Researcher: The target is the DUF7662 domain-containing protein from Bacillales.

Target sequence: MRGEKYLQLQQFLKSNGSECITLSFGNIEMILGFKLPDSAYKYSAWWSNNIGSHTQAHSWVDAGYKTQSIQLGNQVIFKKDIIR

Starting minibinder: QPSIAKRILRLLKKILRIVSEPPVSENLISFLFKRVEKSKNPKKLYEHWAEVLERLAKKKKSKRALAAVKEVKRLLKQQ

Predicted starting complex, target first:
């Protein structure tokens, strides 16, 4: 249920630890070892931080990050969520 | 004298630096190299990376990056 499919992205974000991490879609696919689904390219909602409805969100939310900016087909900016 | 695996990694690093916008971080490069070291099927991972980088090289219209992708694919067939 925790989206083990996207575990490599979680591991990258945890090991990086920077306040703000910009990754292109190509970077993410190299990290993952497979292509992102079409919905990740078409809909910004795929990148939602709501882990209840978007299990892939576990990969960045559980690493302590939120998606801050989405340029579909280009890049995602992850911001460290240090405020509880 | 470097092994085929080392030659593939050197080429992939070169291509990634040519095609990346924004510029690739050392953290990403380090992570990807460790991912290969731990992979049960590094050839499959290299093949995937070559395909990603080929798409990016075409988008950037970089003849140099495309030539390097061709060399990676050639080396992978020798594996």
């Amino acid at each position: 249920m925790r989206g083990e499919k996207y575990l490599q992205l979680q591991q990258f974000l945890k090991s990086n630890g920077s306040e703000c991490i910009t990754l292109s879609f190509g970077n993410i696919e190299m990290i993952l070892g497979f292509k992102l689904p079409d919905s990740a390219y078409k809909y910004s909602a795929w990148w939602s931080n709501n882990i209840g409805s978007h299990t892939q969100a576990h990969s960045w939310v559980d690493a302590g990050y939120k998606t801050q900016s989405i340029q579909l087909g280009n890049q995602v900016i992850f911001k460290k969520d240090i405020i509880r | 004298q470097p092994s085929i695996a080392k030659r593939i990694l050197r080429l992939l690093k070169k291509i990634l630096r040519i095609v990346s916008e924004p510029p690739v971080s050392e953290n990403l490069i380090s992570f990807l190299f460790k991912r290969v070291e731990k992979s049960k099927n590094p050839k499959k991972l290299y093949e995937h990376w070559a395909e990603v980088l080929e798409r990016l090289a075409k988008k950037k219209k970089s003849k140099r990056a495309l030539a390097a992708v061709k060399e990676v694919k050639r080396l992978l067939k020798q594996q």

Modeller: All structures and outcomes here are computed rather than measured, with each effect drawn from a comparison of predicted interfaces.

Researcher: What comes of editing the binder's leucine 16 to tyrosine, glutamate 21 to phenylalanine and leucine 53 to glutamate?

Modeller: The variant comes out far behind the start in the prediction. Tyr16 hydrogen-bonds to target Asn27, but Phe21 finds no steady partner, and Glu53 largely loses leucine's packing against target Met30. A charge may suit that greasy side chain poorly.

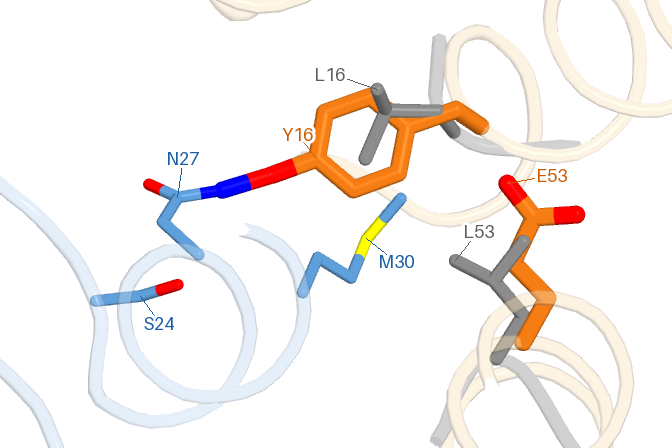
Leucine 16 to tyrosine and leucine 53 to glutamate, with old side chains gray, new ones orange, and target Ser24, Asn27 and Met30 blue. Throughout, dashed lines are the polar contacts of just the one model drawn; the discussion ignores those that don't recur across predictions.

Researcher: And leucine 32 to arginine, histidine 48 to alanine and lysine 59 to glutamate?

Modeller: The modelled interface deteriorates sharply. Arg32 bonds to the backbone of target Ile31 but leaves Met30, while Ala48 cannot make histidine's hydrogen bonds to the backbone of target Glu29 and Phe34. Either loss could contribute.

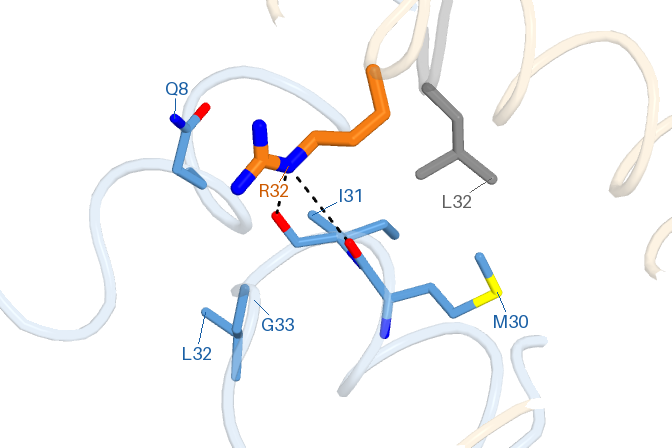
Leucine 32 to arginine, beside target Met30 and Ile31.

Researcher: What about leucine 32 to tryptophan, arginine 35 to methionine and arginine 55 to lysine?

Modeller: This falls far behind in the prediction. Trp32 touches more of the target, but Met35 gives up arginine's hydrogen bonds to the backbone of target Ile31 and Leu32, and Lys55 drops the salt bridge to target Glu29.

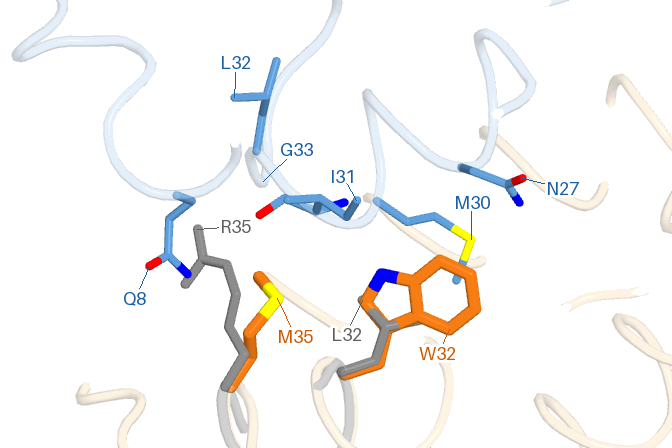
Arginine 35 to methionine and leucine 32 to tryptophan, near target Met30, Ile31 and Leu32.

Researcher: Leucine 16 to phenylalanine, leucine 28 to phenylalanine and leucine 66 to glutamine?

Modeller: The modelled interface deteriorates greatly. Both rings settle against target Met30, while binder Pro22 leaves target Thr22. Position 66 has no steady target contact either way, and the contacts do not explain so large a setback.

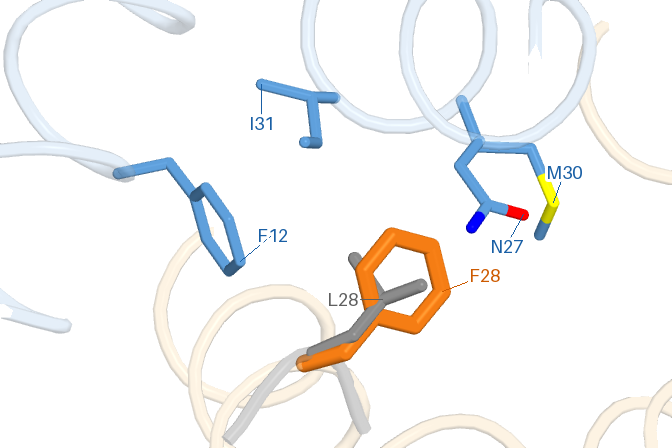
Leucine 28 to phenylalanine, among target Phe12, Asn27, Met30 and Ile31.

Researcher: What does phenylalanine 31 to isoleucine do alone?

Modeller: It puts the design far behind in the prediction. The ring, on the binder's second helix, lies against target Gln11, Phe12 and Ile31, whereas isoleucine retains only Phe12. A broad aromatic face seems necessary to span this patch.

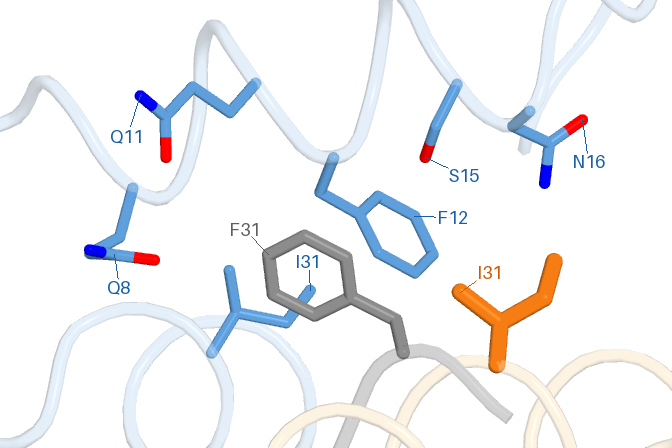
Phenylalanine 31 to isoleucine, facing target Gln11, Phe12 and Ile31.

Researcher: And valine 24 to leucine?

Modeller: The modelled interface improves, making this the current lead. Valine has no steady target contact, but leucine reaches from the second helix to target Phe12 and Leu23. Its extra length plausibly extends the hydrophobic packing, and binder Asn27 now meets target Phe12 too.

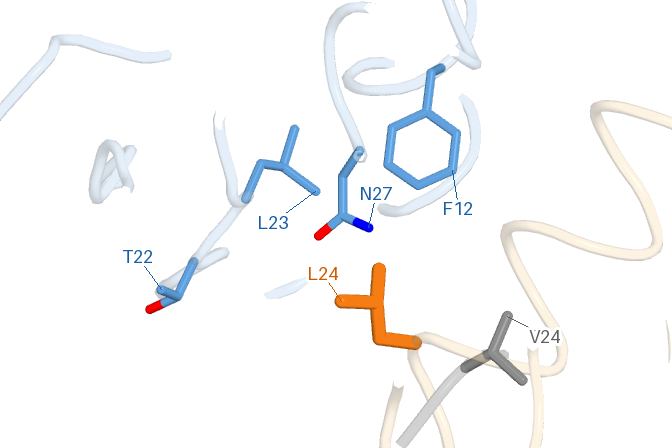
Valine 24 to leucine near target Phe12 and Leu23, with the old binder laid onto the new pose.

Researcher: Building on that, histidine 48 to lysine, valine 52 to alanine and leucine 53 to alanine?

Modeller: The variant comes out behind the current lead in the prediction. Lys48 touches target Gly33 but lacks histidine's backbone hydrogen bonds, Ala52 trades target Gly26 for Glu29, and Ala53 only grazes target Met30. The third helix probably fits less snugly.

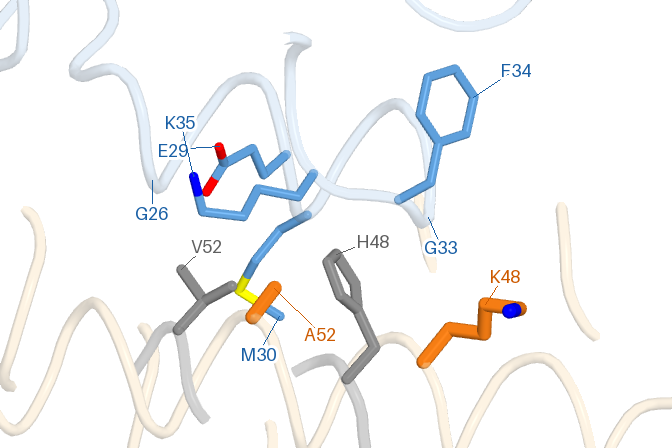
Histidine 48 to lysine and valine 52 to alanine, opposite target Gly26, Glu29, Met30 and Phe34.

Researcher: Suppose leucines 16, 32 and 76 each go to isoleucine?

Modeller: The modelled interface deteriorates steeply. Ile16 loosens its contact with target Met30, Ile32 adds target Ile31, and Ile76 stays off the interface. Elsewhere, binder Leu24 and Phe31 lose target Leu23 and Gln8 respectively, suggesting a shifted fit.

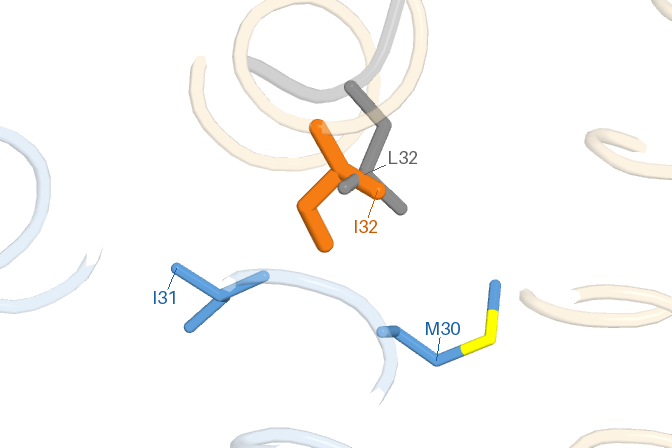
Leucine 32 to isoleucine, beside target Met30 and Ile31.

Researcher: Leucine 28 to alanine, arginine 35 to leucine and leucine 53 to phenylalanine?

Modeller: That lands far behind in the prediction. Ala28 keeps target Phe12 but no longer reaches Ile31, and leucine's side chain cannot replace the hydrogen bonds of binder Arg35. Phe53 preserves the contact with target Met30.

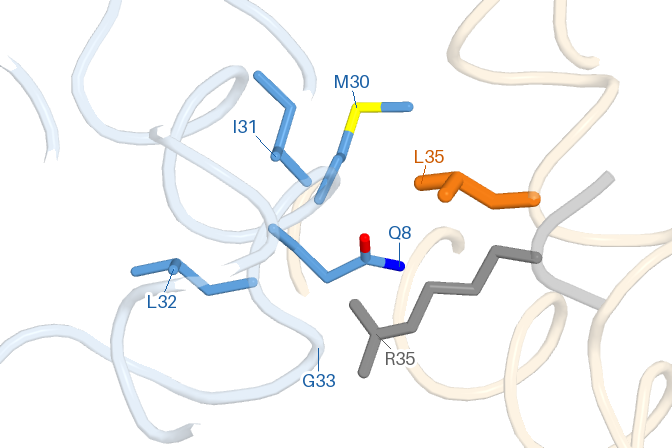
Arginine 35 to leucine, near target Gln8, Ile31 and Leu32.

Researcher: How about leucine 16 to glutamate, leucine 28 to alanine and arginine 35 to lysine?

Modeller: Again the modelled interface deteriorates greatly. Lys35 preserves arginine's contacts, but Glu16 exchanges packing on target Met30 for a hydrogen bond to target Asn27, and Ala28 misses target Ile31. Lost hydrophobic contact is a plausible cause.

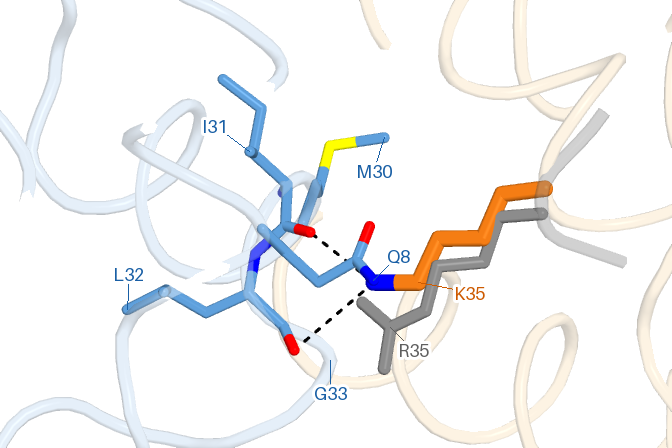
Arginine 35 to lysine, near target Gln8, Ile31 and Leu32.

Researcher: And leucine 32 to valine by itself?

Modeller: It comes out far behind in the prediction. Val32 keeps target Met30 and adds Ile31, yet binder Leu24, Asn27 and Phe31 each lose a contact. The shorter side chain may change how the whole second helix sits.

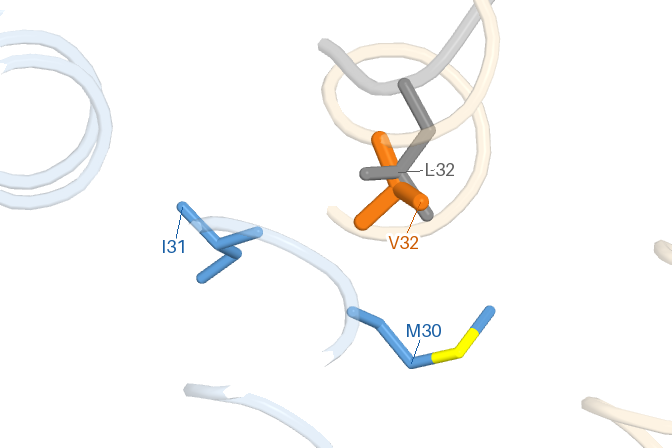
Leucine 32 to valine, beside target Met30 and Ile31.

Researcher: What of glutamine 1 to serine, arginine 35 to glutamine and tryptophan 49 to tyrosine?

Modeller: This comes out ahead in the prediction, so all three join Leu24 in the current lead. Position 1 stays off the interface, Gln35 loses arginine's backbone hydrogen bonds, and Tyr49 rests on target Met30 without tryptophan's hydrogen bond. Binder Lys59 gains one to the backbone of target Gly73, but the contacts neither clearly explain the gain nor single out an edit.

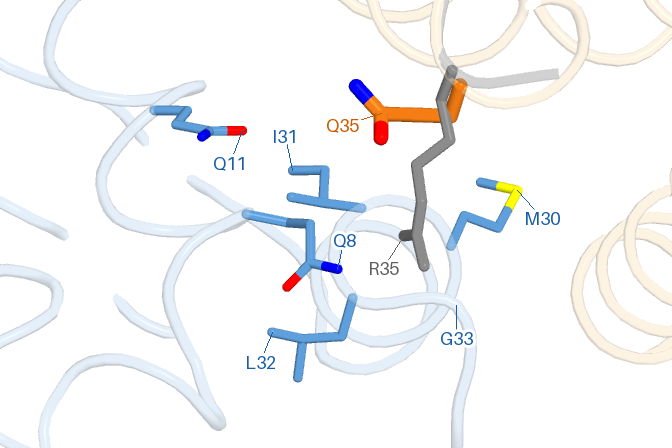
Arginine 35 to glutamine, near target Gln8, Gln11 and Ile31.

Researcher: Next, serine 20 to threonine, leucine 24 to glutamate and leucine 32 to isoleucine?

Modeller: The prediction is about level with the current lead, which stays. Thr20, in a loop, hydrogen-bonds to target Asn27. Glu24 loses the packing on target Phe12 and Leu23, and Ile32 only brushes target Met30. Gains and losses may cancel.

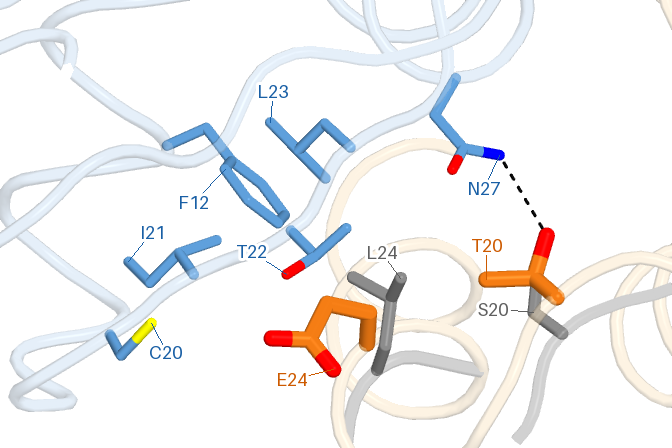
Leucine 24 to glutamate and serine 20 to threonine, near target Phe12, Leu23 and Asn27.

Researcher: And arginine 55 to histidine?

Modeller: The modelled interface holds about steady, and the edit is not kept. The salt bridge to target Glu29 disappears with nothing in its place, so it probably contributes little, as is common for charge pairs exposed to water.

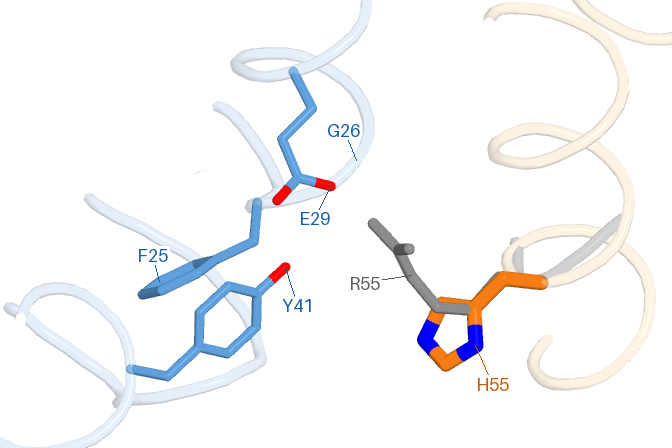
Arginine 55 to histidine, near target Glu29 and Tyr41.

Researcher: Leucine 16 to arginine, asparagine 27 to glutamine and tyrosine 49 to tryptophan?

Modeller: Together they fall far behind in the prediction. Trp49 regains its bond to the backbone of target Met30, but Arg16 leaves that methionine to bond with target Asn27. Binder Gln27 and Leu24 no longer sit firmly on target Phe12. Added hydrogen bonds apparently fail to offset the lost packing.

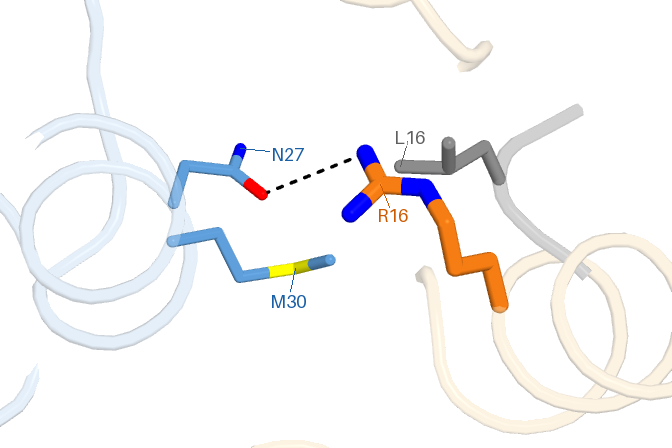
Leucine 16 to arginine, beside target Asn27 and Met30.

Researcher: What about phenylalanine 31 to leucine, tyrosine 49 to threonine and leucine 56 to methionine?

Modeller: The modelled interface deteriorates sharply. Leu31 touches target Phe12 and Asn16 but surrenders Gln8, Gln11 and Ile31. Thr49 still meets target Met30, while Met56 only skims target Gly26. This fits the earlier cost of removing the Phe31 ring, though the other edits may contribute.

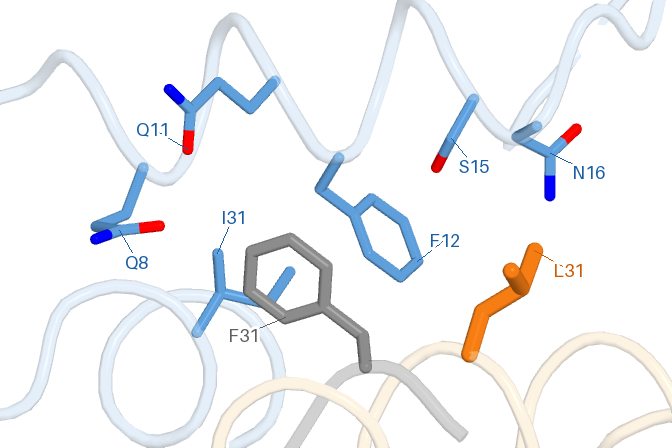
Phenylalanine 31 to leucine, facing target Gln8, Gln11, Phe12 and Asn16.

Researcher: Leucine 56 to glutamine?

Modeller: The prediction is essentially unchanged, and the current lead stands. Packing against target Gly26 gives way to a hydrogen bond with target Ser24, while binder Lys59 loses its bond to target Gly73. This spot on the third helix seems to accept a polar side chain.

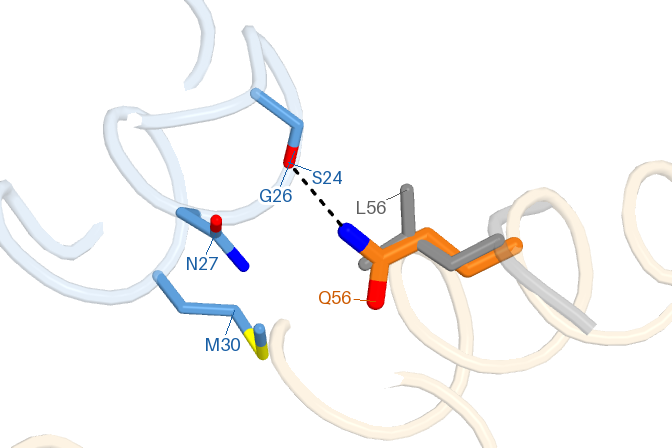
Leucine 56 to glutamine, near target Ser24 and Gly26.

Researcher: And leucine 32 to phenylalanine?

Modeller: That variant comes out far behind in the prediction. Leucine nestles against target Met30 and Ile31, whereas the ring makes no lasting target contact. Shape appears to matter here as well as hydrophobicity.

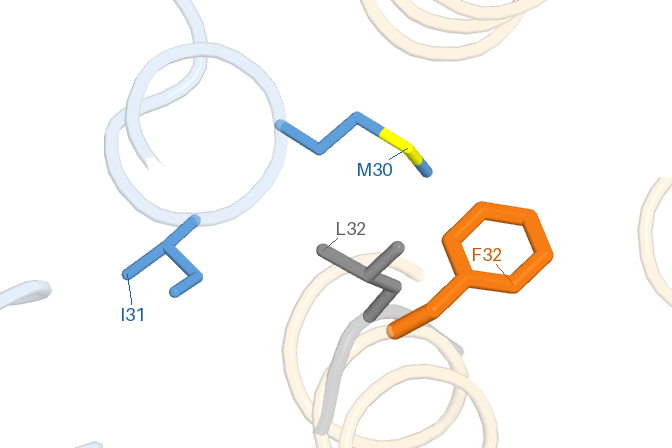
Leucine 32 to phenylalanine, with target Met30 and Ile31.

Researcher: How does leucine 56 to glutamate fare?

Modeller: It is roughly level in the prediction and is not carried forward. Like glutamine, Glu56 swaps target Gly26 for a hydrogen bond to Ser24, and binder Lys59 lets go of target Gly73. The charge seems to make little difference.

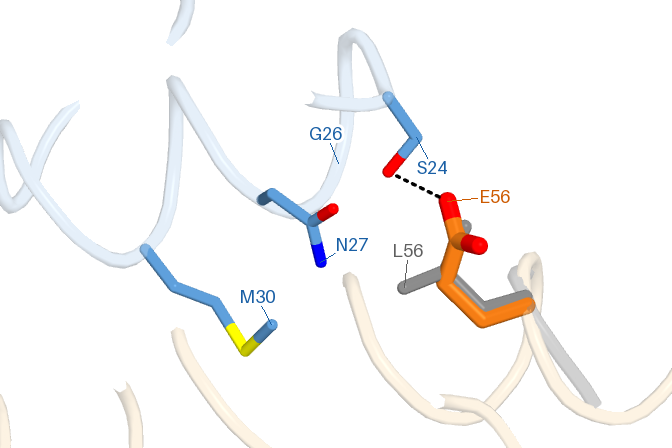
Leucine 56 to glutamate, near target Ser24 and Gly26.

Researcher: Which design is best overall?

Modeller: The current lead, which is far ahead of the start in the prediction and has a confidently modelled interface. It carries glutamine 1 to serine, valine 24 to leucine, arginine 35 to glutamine and tryptophan 49 to tyrosine.

Final sequence: SPSIAKRILRLLKKILRIVSEPPLSENLISFLFKQVEKSKNPKKLYEHYAEVLERLAKKKKSKRALAAVKEVKRLLKQQ

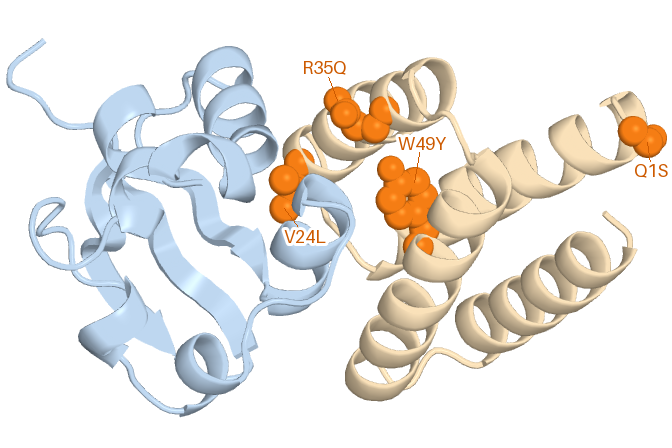
The final complex, with the target pale blue, the binder pale orange and side chains that differ from the start as orange spheres.

Researcher: So what does this target want from a binder?

Modeller: The predictions favor well-fitted hydrophobic cover over target Phe12, Met30 and Ile31. The clearest evidence is on the binder's second helix: an aromatic ring at 31, leucine rather than valine or phenylalanine at 32, and leucine over valine at 24, although one combination tolerates Glu24 and Ile32.

Less certainly, since these positions change only alongside others, they favor binder leucines at 16, 28 and 53, valine at 52, an aromatic at 49 against target Met30, and histidine at 48 to bond with the target's backbone. Binder position 55 can do without its salt bridge, and 56 accepts glutamine or glutamate. The predictions argue against shrinking the central side chains, adding bulk just to gain contacts, or trading packing on target Met30 for hydrogen bonds.